The target is a bacterial EthD domain-containing protein.

Target sequence: MIKLSVLYPNGDGITFDHDYYVQTHMPLVQDRLGDALKGVGVDRGVGGVGPGEPPAFVAAGHLMFDSVEDFQTSFGPHAAEIQGDVPNFTNATPTVVVNEVLV

Starting nanobody, numbered sequentially along the chain: EVQLVESGGGLVQPGGSLTLSCAASGFTFRFYIMAWYRQAPGKKRELVAAILLLDITKYMDSVKGRFTISRDNAKNSVYLQMNSLRAEDTAVYYCARIIDRDYDADSWGQGTLVTVSS

Predicted starting complex, target first:
């Protein structure tokens, strides 16, 4: 099981439309990836661990696949459409991480 | 428009080496699985090697240890280094863009001929 995490950094001038992300972008992603997508998580950043500390990331999306192969074969054909939708909800440049799920 | 252009084929003696190249354009290259197929006269086209994200590679059994697939995402290129060539490696080699778990391709290059002969 692999998890693709899309992390949207916080910072001065960063905007993020969480409603669009949850109600429009992520349903588009789920529709295009179909049965290859085994799990989805979406997070709103709420803070850091210190007093008054803002979150390092304003939002995160997590996409689970059985393998790197399943990710590539489902996402590759839709990459341009999915990435092209990003400006509709944020001006942040996301950090993308590919992880193996251990638990 | 998706384009795949192979080069590097030729005549080589048994035990020799050859490097095939494939230049890709018209798509988001780094997200696709790329592969080399080959077809000998009178035979079905067969998967030779594939390369995935994280430099994950797959090879047909008969070429393991002799062939190496690699990619350069900055140049939108995929390569096949063929060492210890044998007569049975004689075929037209095709670069392919893979679209599913069965390694079906939706785009192919024109092919480049590799002839291994004494």

All structures and binding effects described here are computed predictions that only experiments could confirm.

What does F31L/Y32F in CDR1 do to the starting nanobody?

Prediction: The pair is expected to help, and the variant becomes the reference for further substitutions. Leu31 keeps the backbone hydrogen bond to target Gln72 but gives up Phe31's packing against target Phe75, Ala79 and Gln83. The ring at 32, now without its hydroxyl, shifts from target Gly76 and Pro77 to Ala79. Binder Leu54 replaces Ile56 against target Val68, while binder Ile99 and Arg101 reach target Gly76 and Thr73, respectively. The gain may reflect this resettling, and neither substitution can be credited alone.

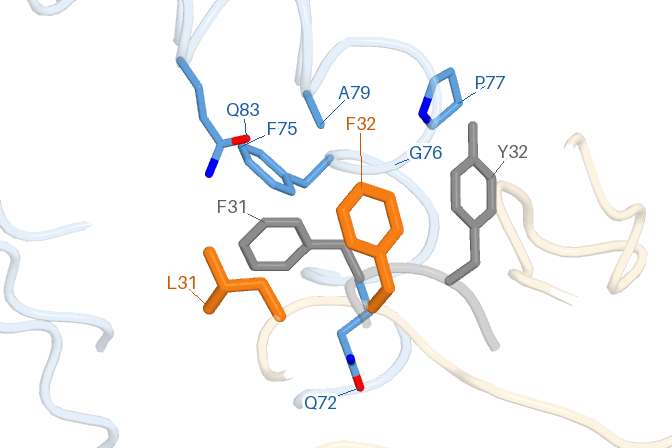
F31L/Y32F with target Gln72, Phe75, Gly76, Pro77, Ala79 and Gln83, showing old side chains in gray, new ones in orange and target residues in blue. The close-ups each come from a single predicted structure, whose polar contacts are dashed; a bond that most other predictions lack is treated as absent in the text.

How does L53Q in CDR2 compare with this reference?

Prediction: It is far inferior by the score. Leu53 rests against target Val68, Phe71, Gln72 and Val98, and its backbone hydrogen-bonds to Gln72. Glutamine yields no reliable binding model, plausibly because its polar amide suits this largely hydrophobic patch poorly.

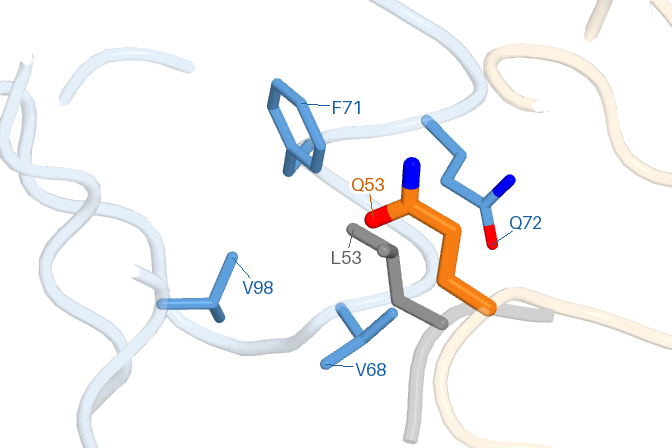
L53Q beside target Val68, Phe71, Gln72 and Val98.

What follows from R30G, which removes a CDR1 side chain?

Prediction: It is predicted to boost binding and is carried forward. Arg30 only grazes target Val96, and Gly30 only grazes target Gln72. Next door, however, binder Leu31 gains packing against target Phe71 and Phe75, and binder Phe32 gains a backbone hydrogen bond to Gln72. Glycine's flexibility may let the loop settle closer.

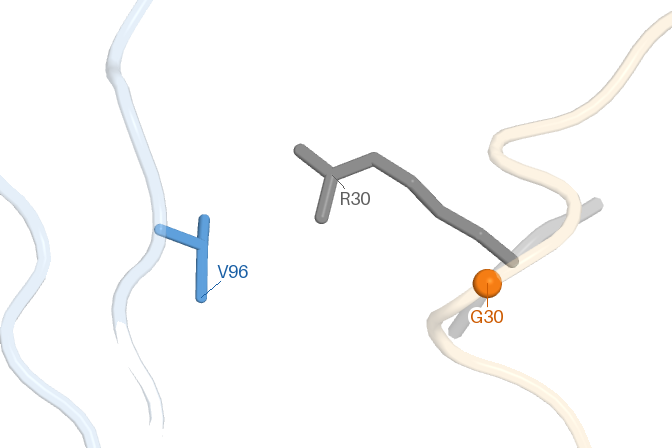
R30G with target Val96.

What happens when CDR1 receives G30Y/I33H?

Prediction: The pair is expected to hurt badly. Tyrosine adds bulk at 30, while histidine puts a polar ring where Ile33 packs against target Gln72. The nanobody can no longer be placed with confidence, and this variant alone cannot show which substitution is responsible.

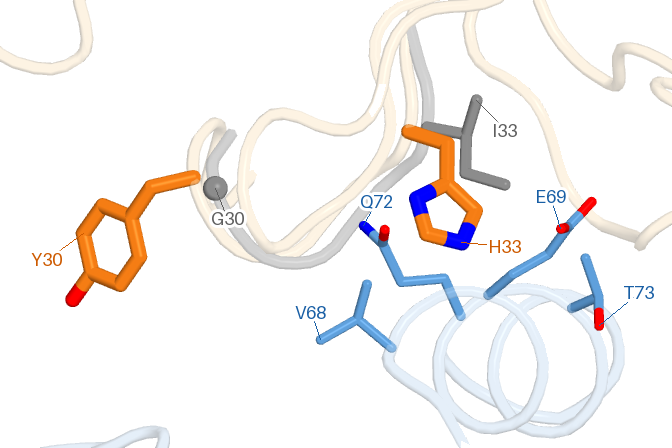
G30Y/I33H laid onto the reference pose, with target Val68, Glu69, Gln72 and Thr73.

How does I33L fare?

Prediction: It is predicted to diminish binding sharply, leaving no dependable bound arrangement. Leucine matches isoleucine in size and hydrophobicity but branches farther from the backbone, so the fit against target Gln72, or the loop's own conformation, probably depends on exact shape.

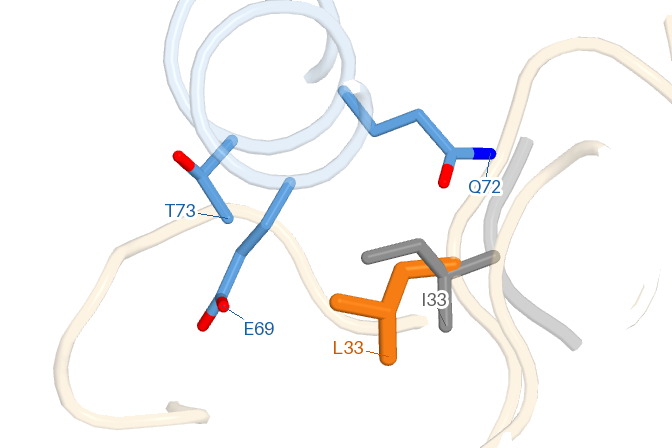
I33L near target Glu69, Gln72 and Thr73.

What is the effect of G30Y/I99V, spanning CDR1 and CDR3?

Prediction: Binding is expected to stay about the same, and the reference is kept. Tyr30 merely brushes target Gln72 and Val96, and the smaller Val99 preserves Ile99's packing against target Gly76. This apparent tolerance of tyrosine suggests that His33 was the problem in G30Y/I33H.

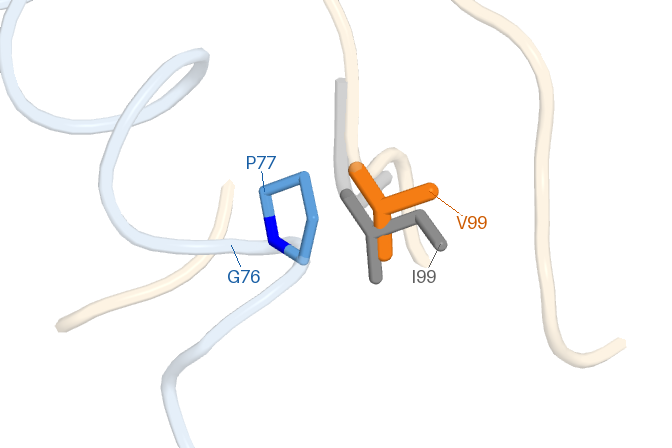
I99V with target Gly76 and Pro77.

What does D100P do in CDR3?

Prediction: It is expected to hurt greatly. Asp100 has only glancing contact with target Thr73 and Pro77, so lost contacts hardly explain why no convincing complex emerges. Proline restricts the backbone and removes its amide hydrogen, which may distort the loop.

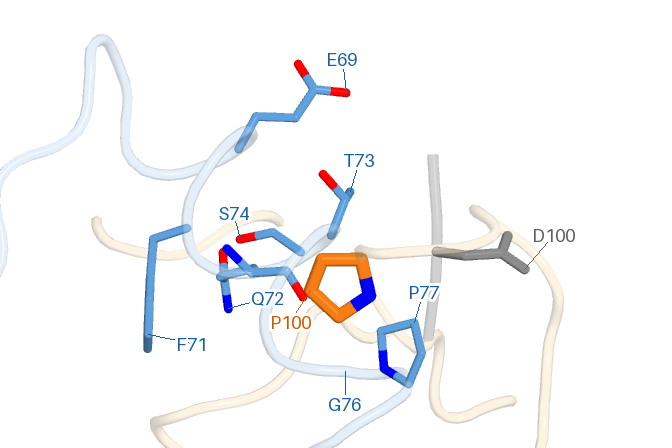
D100P laid onto the reference pose, with target residues including Gln72, Thr73, Gly76 and Pro77.

And R101Y, at the next CDR3 position?

Prediction: This variant is far inferior by the score. Arg101 lies against target Thr73, whereas the tyrosine variant cannot be reliably positioned. A flexible, positive side chain may suit the nearby acidic target residues Glu69 and Asp70 better than a neutral ring does.

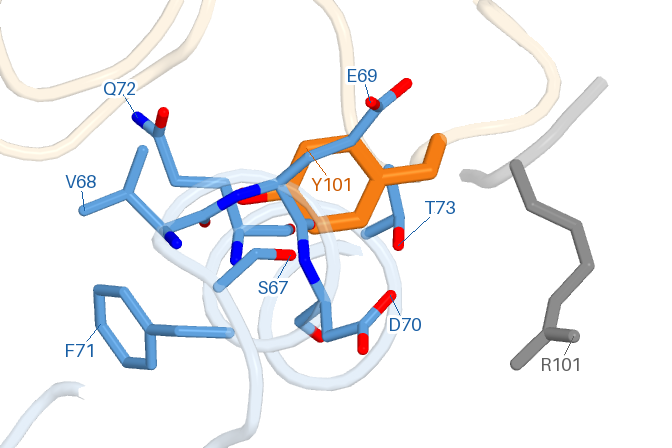
R101Y laid onto the reference pose, with target Ser67 through Thr73.

How does L53N affect the interface?

Prediction: It is predicted to diminish binding. Asn53 retains the contact with target Val68 and the backbone hydrogen bond to Gln72, but loses leucine's packing against target Phe71, Gln72 and Val98. Together with L53Q, this suggests that the site prefers a nonpolar side chain.

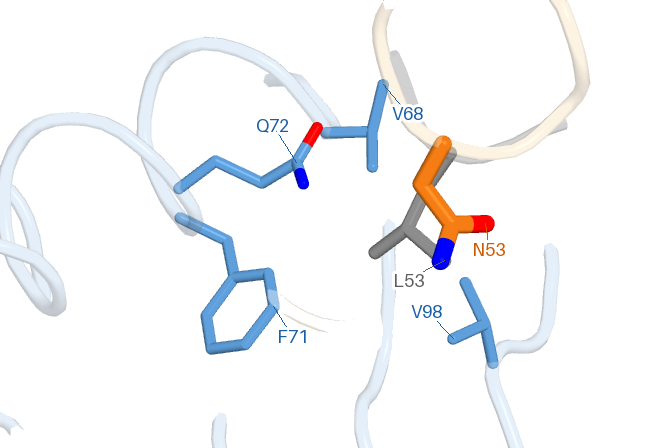
L53N with target Val68, Phe71, Gln72 and Val98.

What comes of L52S in CDR2?

Prediction: It is expected to hurt severely. Leu52 leans on target Glu69, and serine leaves the binding mode uncertain. Even a charged residue such as glutamate offers carbon atoms to pack against, and serine is probably too small and polar to cover them.

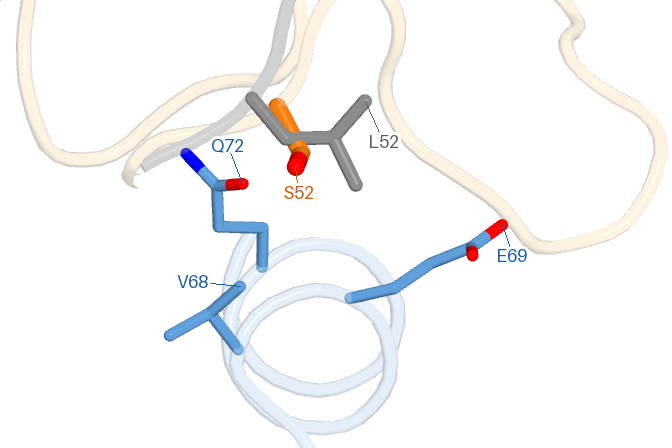
L52S beside target Val68, Glu69 and Gln72.

What about L52I at the same position?

Prediction: It is far inferior by the score. Ile52 keeps the contact with target Glu69 and adds Val68, while binder Leu54 loses target Val98. That trade does not readily explain so large a drop, though branching near the backbone might shift CDR2.

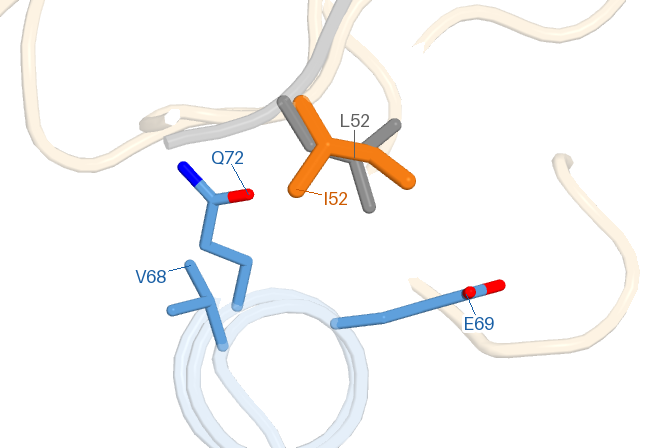
L52I with target Val68, Glu69 and Gln72.

How does the reference respond to L31S in CDR1?

Prediction: The substitution is predicted to diminish binding greatly. Leu31 packs against target Phe71 and Phe75 and makes a backbone hydrogen bond to Gln72, whereas Ser31 only skims the surface. Binder Phe32 loses its own bond to Gln72 and slides from target Ala79 to Gly76 and Pro77. Binder Thr28 also loses its hydrogen bond to target Gln83, although binder Ile56 regains target Val68. Leu31 thus appears to anchor the loop.

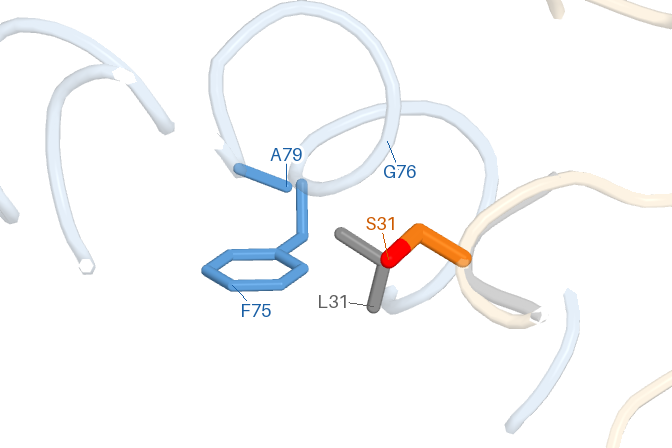
L31S with the old binder laid onto the new pose, near target Phe75, Gly76 and Ala79.

What does L53M/D104N, in CDR2 and CDR3, bring?

Prediction: It is superior by the score and becomes the reference. Met53 keeps leucine's packing against target Val68, Phe71 and Gln72 and the backbone hydrogen bond, but not the Val98 contact. Neither Asp104 nor Asn104 touches the target steadily. Flexible methionine may fit the patch more comfortably, but the contacts do not explain the gain, and this variant does not separate the two substitutions.

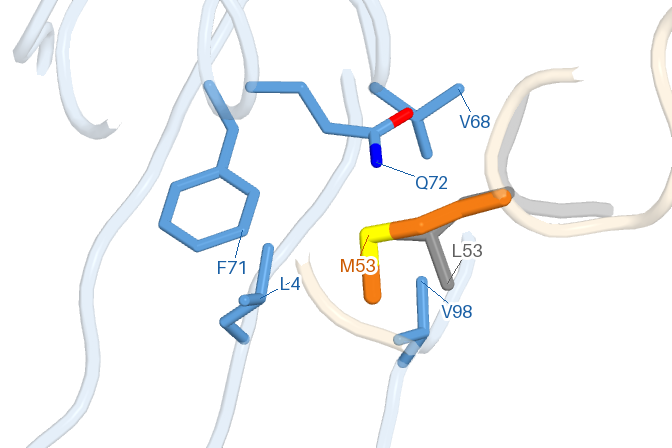
L53M among target Leu4, Val68, Phe71, Gln72 and Val98.

How does T28R/R101L, in CDR1 and CDR3, compare?

Prediction: It is expected to hurt a great deal, with no trustworthy complex modelled. Thr28 hydrogen-bonds to target Gln83, a link that the much longer arginine may not reproduce. Arg101 now only grazes target Thr73, but leucine, like tyrosine earlier, removes its charge. Either substitution could be responsible.

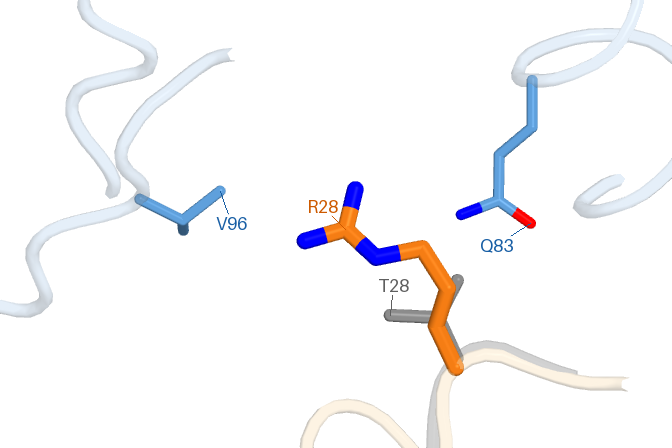
T28R laid onto the reference pose, with target Gln83 and Val96.

What results from I33Q/D100S, in the same two loops?

Prediction: The pair is predicted to diminish binding steeply. Gln33 makes only light contact with target Gln72 and Thr73, losing isoleucine's packing, while Ser100 remains marginal, as Asp100 is. Binder Tyr103 loses its hydrogen bond and packing with target Glu69, and a new salt bridge from binder Arg101 to target Asp70 evidently does not compensate. The I33L result makes position 33 the likelier cause.

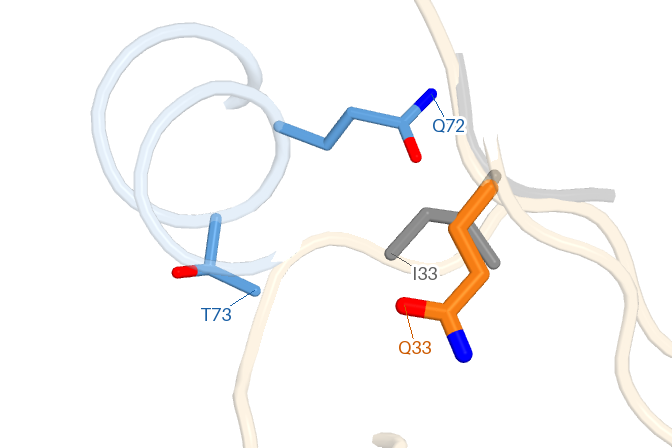
I33Q beside target Gln72 and Thr73.

What is expected of I33V/L54D, in CDR1 and CDR2?

Prediction: It is far inferior by the score, and its placement on the target is unresolved. Valine shortens the side chain that meets target Gln72, and aspartate brings a charge to where Leu54 covers target Val68 and Val98. Both could plausibly cost packing.

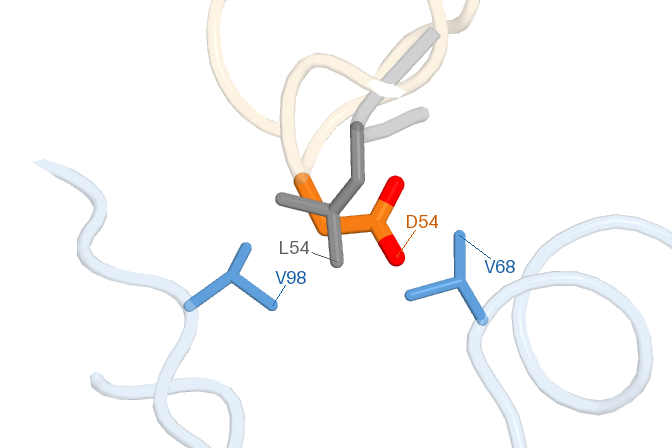
L54D with target Val68 and Val98.

How does T28E in CDR1 fare?

Prediction: It is expected to hurt. Glu28 hydrogen-bonds to target Gln83 just as Thr28 does, so the contacts offer no explanation. A longer, charged side chain may pay more in lost mobility and hydration for that bond.

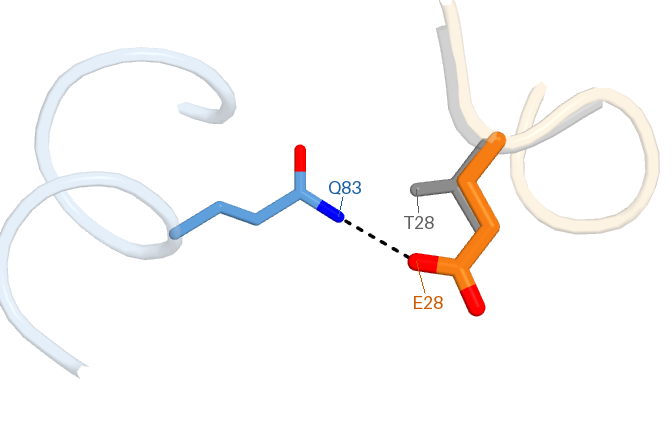
T28E with target Gln83.

What does L52I/L54P do to CDR2?

Prediction: It is predicted to diminish binding. Ile52 keeps target Glu69 and adds Val68 and a backbone hydrogen bond to Gln72, but Pro54 gives up leucine's hold on target Val68 and Val98. Binder Leu31 and Phe32 lose their backbone bonds to Gln72, and binder Met53 loses target Phe71, suggesting a disturbance across both CDR1 and CDR2.

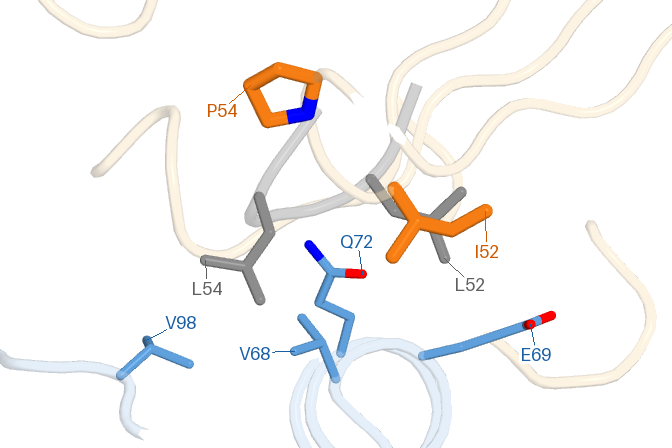
L52I/L54P with target Val68, Glu69, Gln72 and Val98.

What happens with M53L, which restores leucine while binder Asn104 stays?

Prediction: It is inferior by the score, even though Leu53 keeps methionine's contacts and regains target Val98. Because only position 53 changes, this supports a benefit from methionine itself, perhaps through a better-fitting shape.

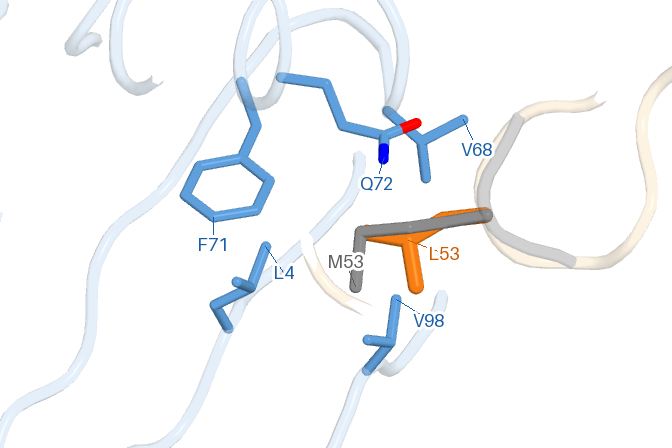
M53L among target Leu4, Val68, Phe71, Gln72 and Val98.

The best design overall carries R30G/F31L/Y32F/L53M/D104N. It is far superior to the starting nanobody by the score, and its interface is predicted with confidence.

Final sequence: EVQLVESGGGLVQPGGSLTLSCAASGFTFGLFIMAWYRQAPGKKRELVAAILMLDITKYMDSVKGRFTISRDNAKNSVYLQMNSLRAEDTAVYYCARIIDRDYNADSWGQGTLVTVSS

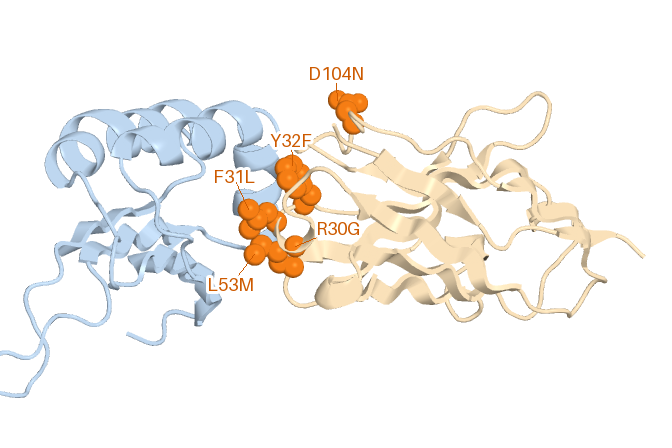
The whole final complex, with the target in pale blue, the binder in pale orange and side chains that differ from the start as orange spheres.

Against this target, the predictions favor well-fitted nonpolar side chains along the mostly helical surface from Val68 to Gln83. In CDR1, Leu31 covers target Phe71 and Phe75, Phe32 meets target Ala79, and Ile33 rests on target Gln72. In CDR2, Leu52 lies against target Glu69, while Met53 and Leu54 share the patch formed by target Val68, Phe71 and Val98. Glycine is preferred to arginine at binder position 30, and isoleucine or valine appears acceptable at 99, against target Gly76.

The favored polar links are backbone hydrogen bonds from binder positions 31, 32 and 53 to target Gln72, a hydrogen bond from binder Thr28 to target Gln83, and a salt bridge from binder Lys58 and hydrogen bond from binder Tyr103 to target Glu69.

In the binder, the predictions argue against serine at 31 or 52, amides at 53, glutamate at 28, proline at 100 and tyrosine in place of Arg101. They also disfavor aspartate or proline at 54, though only on the evidence of paired substitutions. Even exchanging leucine and isoleucine at 33 or 52 is predicted to be costly, so these positions appear to need a particular shape as well as hydrophobicity.